Engineer: The target is a hemerythrin domain-containing protein from Betaproteobacteria: MSRIRAYMSADHRRCDAHFVAAEEAVLAGDWEAAGAAFRRYGDALDAHLAMEEEVLFPAFEEETGMTGGPTAMMRAEHRELRSLVRRVQDALTHREVEAWLGSSEMLRILAQQHDLKEEGVLYPMMDRALAGRQDELLPQIASLAAEAADA

The starting design is an 82-residue minibinder: MTLEELEKLMEELLDDFFDILKEMQKENGKPNPEQAFKLMKIYDELEKLADYAKKHEGDEDYQDIYTIILFALDFMEDILKQ

In silico complex, binder last:
């Protein structure tokens, strides 16, 4: 079983659950709950990206020597994801329905496509390239998840 | 070809690609000529699957497969050019 792929794919689902909760709250007309749920999405995503940017991407680049390849592409998409998160949060703060609909759709699409690339290609590559380091690396990313949950 | 057959073919080709990447770790991420040849063959086959998936682009499952393959092809191009 692919341990990095399994852990990180499940973490994508954890992040997704907060986004869905925000969407449901907007549909119910509860902007305060929507804002709170989306802040939890932002916090969950920050922790997820930290697992990659601080632990997994550097380890993969070190083991493979590939610094301009798939991890560079994912880092660029992380910047776009963070930008869209800020736009969505702004729309929720100001209770702007049109801005919410547009920005949340853009974020949903980018996140889904981003996650497909990681789950289908990058994480399986990491499981192979980092096979001898999983006992070292998995506790580190789990520690980042625990820190986010305490916040 | 069915969606399940397409997914299986993609997964088999990607597994072959990933195995070559693991072998390349000894070469500082650069393929030797035999590895480059195998990567080119995998690339050609994945490209055919991407073309097939694109013809069904109105179906979300085929679009997902297309997205995955294009990302892999993009990475393979970088490896083969350098």

Where do they meet?

Analyst: Binder helix 1 lies against target V121, P124, M125, R128 and A129. Helix 3 covers target L116, K117 and the stretch from M66 to M74. Every structure and binding effect here is a computed prediction, not a measurement. The reference is the best design so far, initially the starting one.

Engineer: Is F71V+D78L an upgrade over the reference?

Analyst: No, it's a large predicted downgrade. Binder F71 spans target P70, M73, M74, K117 and V121, while valine reaches only K117 and V121. L78 meets target G69. Losing the ring probably leaves a hydrophobic patch underfilled, though neither substitution is isolated.

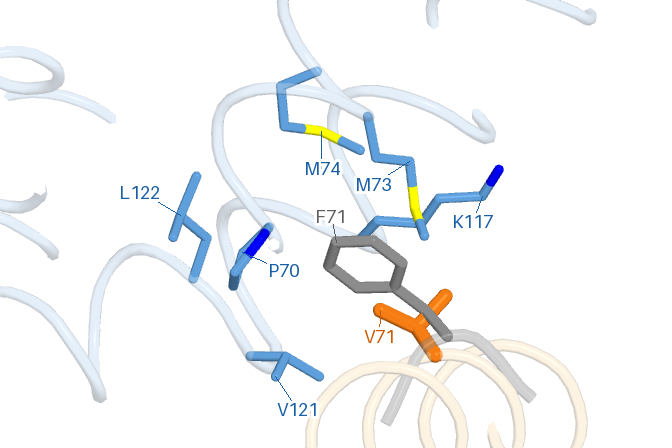
F71V near target P70, M73, M74 and V121, with the old side chain gray, the new one orange and target residues blue. Throughout, dashed lines are the polar contacts of just the one model drawn; the discussion ignores those that don't recur across predictions.

Engineer: Does K22E+Q25A weaken the interaction?

Analyst: No, the modeled interaction tightens, and this becomes the reference. Binder K22 only grazes target R128, a like charge, whereas E22 forms a salt bridge with it. A25 still touches target A129 but loses glutamine's hydrogen bond to that backbone. The charge reversal plausibly helps, but the pair shares the credit.

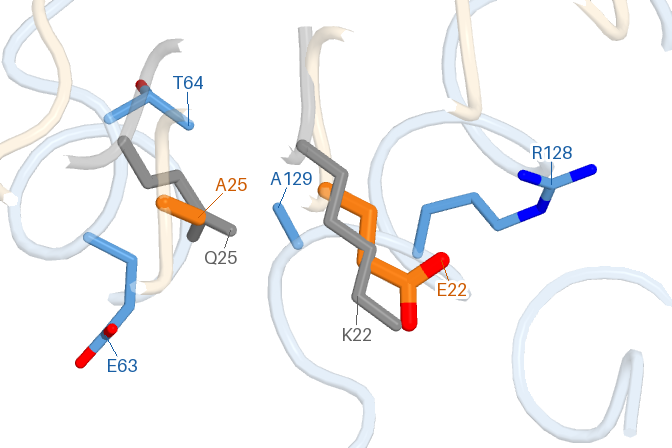
K22E and Q25A with target R128 and A129.

Engineer: Is F17Y+F71M+D78E likely to harm binding?

Analyst: Yes, likely very harmful. In the reference, binder F17 touches target M125, D78 touches P70, and F71 covers its broad patch. The variant has no reliable modeled pose, so contacts can't explain the loss.

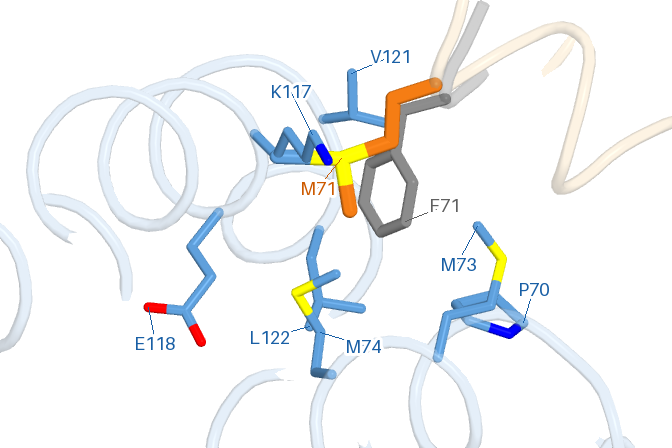
F71M with target P70, M73, M74 and V121.

Engineer: True or false: L14H+F71I+F75L+Q82T binds less tightly than the reference.

Analyst: True, far less tightly by prediction, again without a trustworthy pose. Binder L14 and Q82 are peripheral in the reference, but F75 nestles among target F60, M66, P70, V121, L122 and M125. Shrinking both F71 and F75 may remove too much of the hydrophobic core.

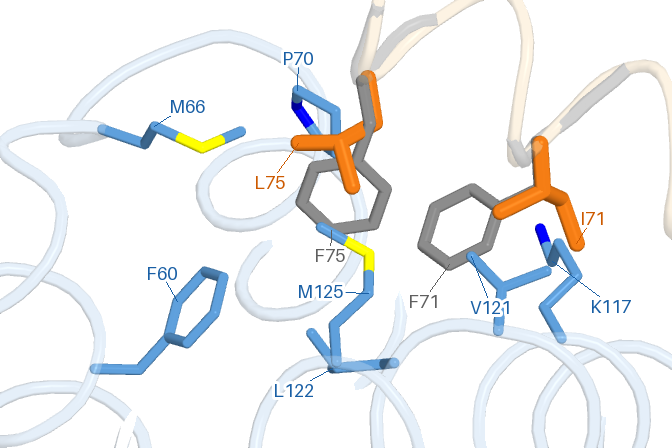
F71I and F75L, laid onto the earlier design's pose, with target F60, M66, P70 and V121.

Engineer: Is F18L+D78G expected to increase affinity?

Analyst: No, a decrease is expected. Binder F18 lies across target V121, P124, M125 and R128, and leucine misses V121. G78 gives up target P70, and binder T67 loses a hydrogen bond to target Q113. Either substitution could be responsible.

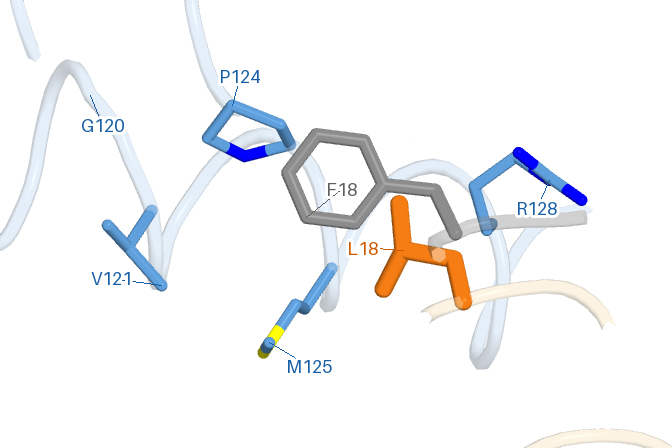
F18L with target V121, P124, M125 and R128.

Engineer: Does D15Y+F17W+F18D+F75M bind more tightly?

Analyst: No, less tightly in the model. Binder Y15 leans on target R128 and D18 makes a salt bridge to it, but position 18 loses its nonpolar partners. W17 leaves target M125, and M75 retains only P70 and M125. The added charge pairing apparently can't offset the lost packing.

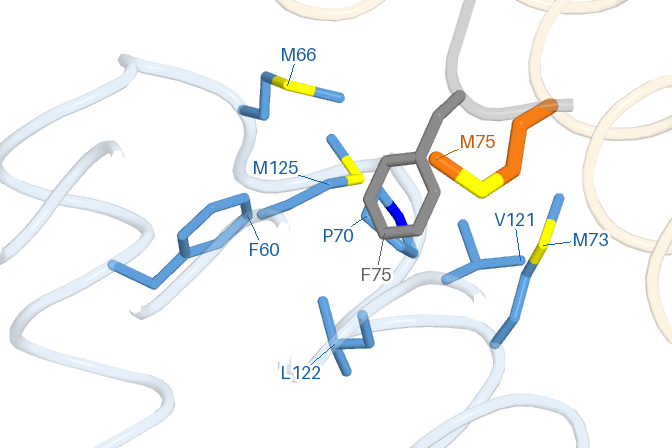
F75M with target F60, M66, P70 and M125.

Engineer: Is F18Y+D19H+D64N+Q82M an upgrade?

Analyst: No, it's a predicted downgrade. Binder Y18 gains a hydrogen bond to the backbone of target G120 but loses V121, and H19 gives up aspartate's salt bridge to target R128. N64 keeps target L116, while M82 has no steady partner. The changes at 18 and 19 are the likelier causes.

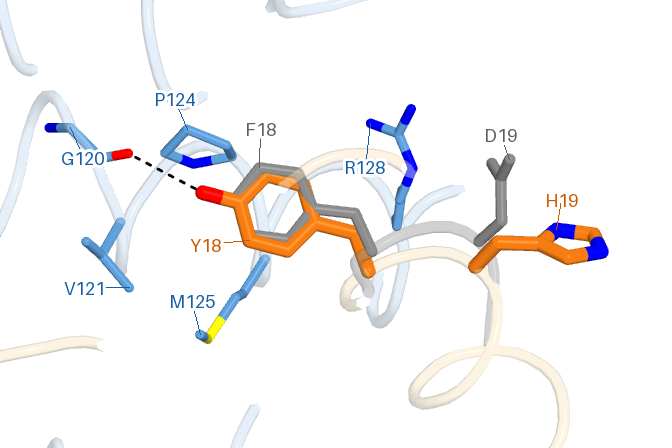
F18Y and D19H with target G120, V121 and R128.

Engineer: Does F18I+L21S+I68L+D78N weaken the interaction?

Analyst: Yes, it's predicted to weaken it. Binder I18 misses target V121 and P124, and small, polar S21 only brushes M125, which leucine rests against. L68 adds target G120 and V121, and N78 moves from P70 to G69. Thinner hydrophobic cover from helix 1 may outweigh those additions.

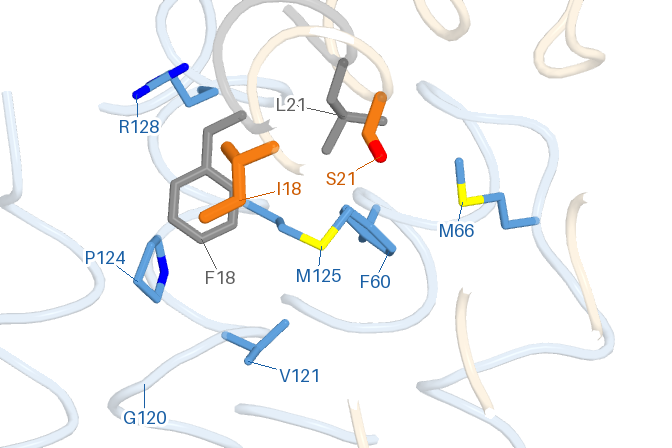
F18I and L21S with target V121, P124 and M125.

Engineer: Is D19R+E22D+A72V+F75N likely to be harmful?

Analyst: Yes, likely very harmful. Binder R19 and the shorter D22 both lose their salt bridges to target R128. V72 touches target V121, as alanine does. N75 reaches only target P70 and M73, and a polar amide seems a poor fit for the greasy pocket that phenylalanine fills.

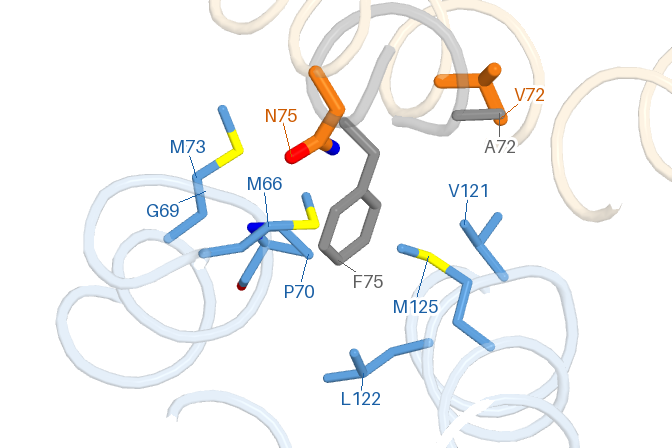
A72V and F75N with target P70, M73 and V121.

Engineer: True or false: F17V+D19P+D64S+D74L binds less tightly.

Analyst: True, as modeled. Binder V17 loses target M125, while S64 keeps L116 and L74 settles against M73. P19 loses its salt bridge to target R128, and so does the unchanged E22. Proline may distort helix 1, which would explain the effect on its neighbors.

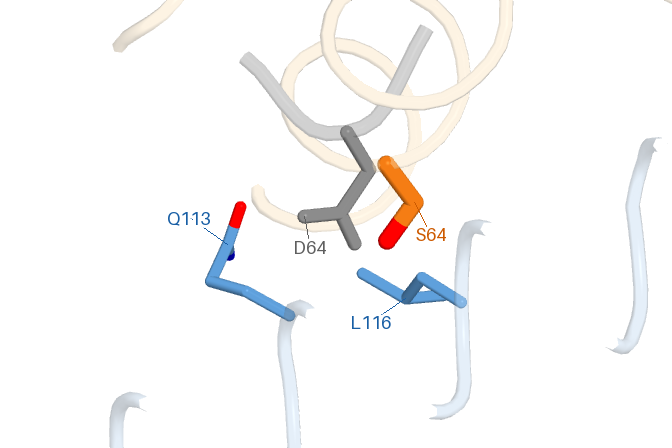
D64S with target Q113 and L116.

Engineer: Is E22K+I68F+D78G expected to increase affinity?

Analyst: No, a large decrease is expected. The binder trades an acid for a base near target R128, adds bulk beside L116 and removes a side chain beside P70. No dependable pose emerges, so the cause stays open.

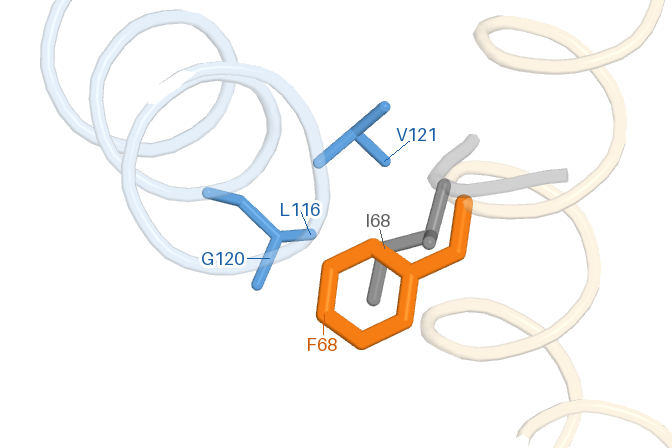
I68F with target L116, G120 and V121.

Engineer: Does N28G+T67I+D74F bind more tightly?

Analyst: Yes, more tightly by prediction, and it becomes the reference. Binder D74 barely reaches the target, whereas F74 covers G69, P70 and M73. I67 trades threonine's hydrogen bond to target Q113 for packing there, keeping K117. Loop position 28 has no steady contact either way. Extra nonpolar burial is a plausible reason, though no substitution is isolated.

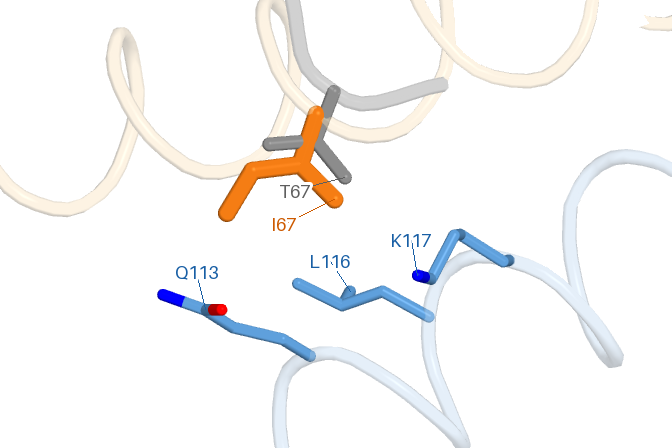
T67I with target Q113, L116 and K117.

Engineer: Is D19V+L21I+F71G+F74L an upgrade?

Analyst: No, it's a predicted downgrade, and the pose shifts. Binder G71 hardly touches the target, and L74 moves over to target Q113, L116 and K117. I21 swaps target F60 and M66 for P70, while V19 and E22 lose their salt bridges to R128. The missing F71 ring may let the binder slide.

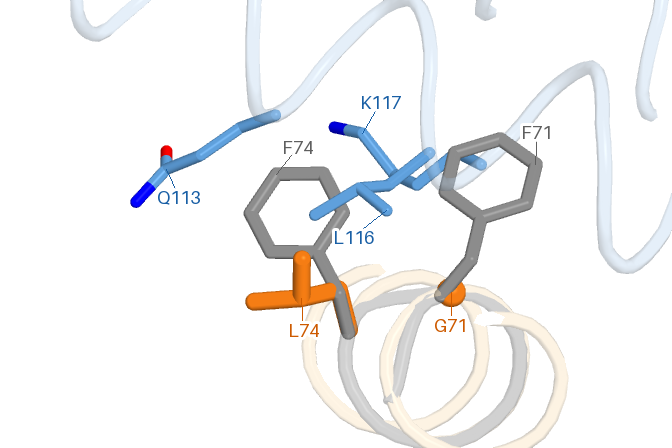
F71G and F74L, with the old binder laid onto the new pose, beside target Q113, L116 and K117.

Engineer: Does I67H+I68L weaken the interaction?

Analyst: No, the modeled interaction is essentially unaffected, and the reference stays. Binder H67 loses target Q113 and K117, while L68 keeps L116 and G120. Binder F18 also slips off target V121, so losing that contact alone seems unlikely to explain the earlier results at 18.

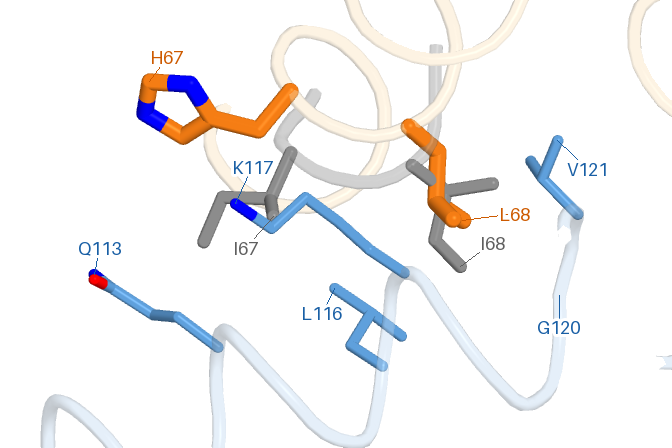
I67H and I68L with target Q113, L116, K117 and G120.

Engineer: Is D19N+E22K+D64Y+F74L likely to be harmful?

Analyst: No, likely neutral, so the reference stands. Both salt bridges to target R128 go, but binder N19 hydrogen-bonds to it and K22 still lies against it. L74 keeps only target M73. Y64 retains target L116 and adds a hydrogen bond to Q112, which may compensate. Those salt bridges therefore look dispensable in this combination.

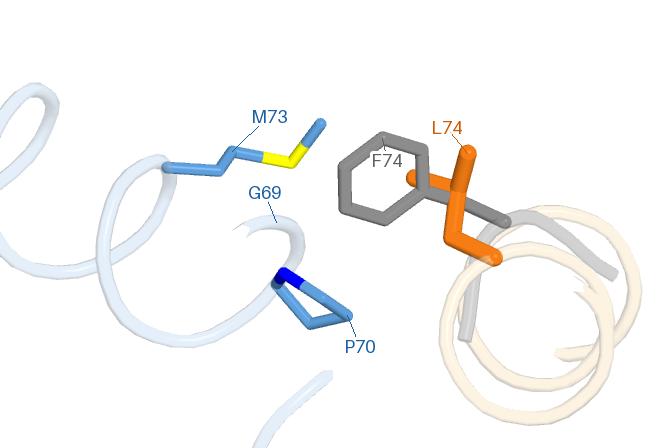
F74L with target G69, P70 and M73.

Engineer: True or false: E22D+A72H binds less tightly.

Analyst: True, far less tightly in the prediction. Binder D22 keeps the salt bridge to target R128, and H72 presses on V121, which alanine only skims. Meanwhile binder F18 loses target V121 and P124, and D19 loses its salt bridge. Histidine may crowd the interface, though the shorter acid could contribute.

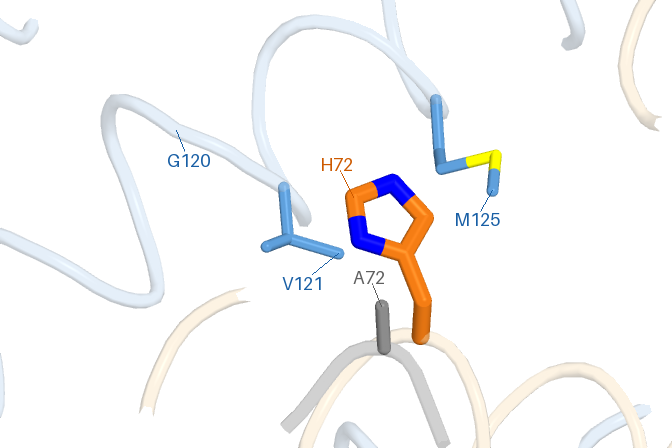
A72H with target G120, V121 and M125.

Engineer: Is D15E+M24V+D64N+D78Y expected to increase affinity?

Analyst: Yes, an increase is expected, making this the reference. Binder D78 touches only target P70, while Y78 lies along M66, G68, G69 and P70 and hydrogen-bonds to the G68 backbone. Glycines leave that loop's backbone accessible to a flat ring. E15 keeps the salt bridge to target R128, N64 keeps L116, and V24 grazes M66. Binder G29 also gains a backbone hydrogen bond with target T64. Tyrosine is the likeliest contributor, but it isn't isolated.

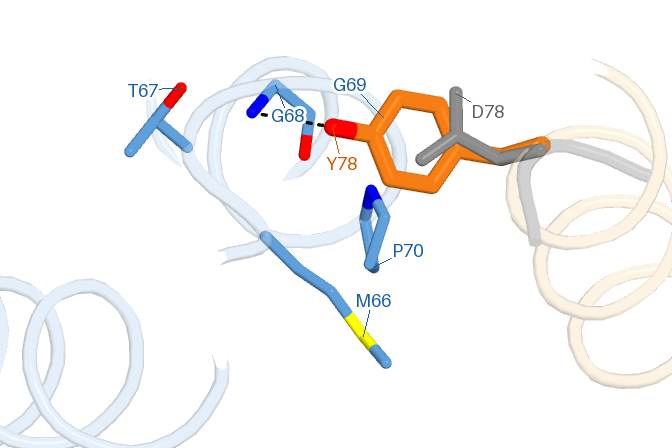
D78Y with target M66, G68, G69 and P70.

Engineer: Which design is best overall?

Analyst: That one, which carries D15E+K22E+M24V+Q25A+N28G+D64N+T67I+D74F+D78Y. It has a confidently modeled interface and is predicted to bind far better than the start: MTLEELEKLMEELLEDFFDILEEVAKEGGKPNPEQAFKLMKIYDELEKLADYAKKHEGDEDYQNIYIIILFALFFMEYILKQ

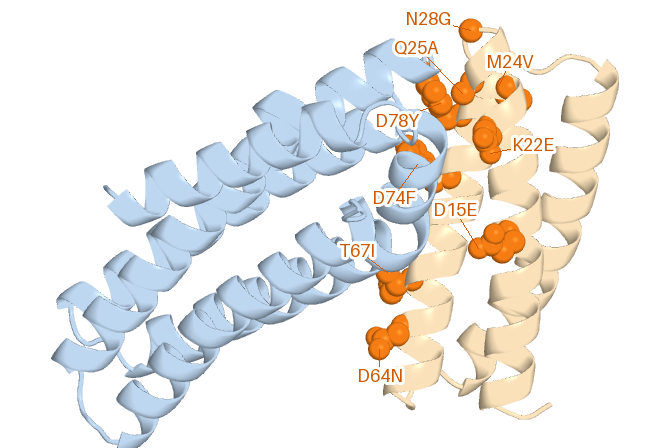
The final complex, with the target pale blue, the binder pale orange and side chains that differ from the start as orange spheres.

Engineer: What does this target want from a binder?

Analyst: The predictions favor a core of phenylalanines: binder F18 over target V121, P124 and M125, F71 over P70, M73 and M74, and F75 against F60 and M66. Every variant replacing one of them fares worse, although always alongside other substitutions.

They also favor extending that core with binder F74 and Y78 along the target's glycine-rich loop, and keeping aliphatic side chains at 21 and 68. Acids at binder 15, 19 and 22 suit target R128, though a variant lacking those at 19 and 22 holds level. Binder positions 64 and 67 look more tolerant.

The predictions argue against smaller or polar replacements for the core rings, proline within helix 1, and anything bulkier than alanine at binder position 72.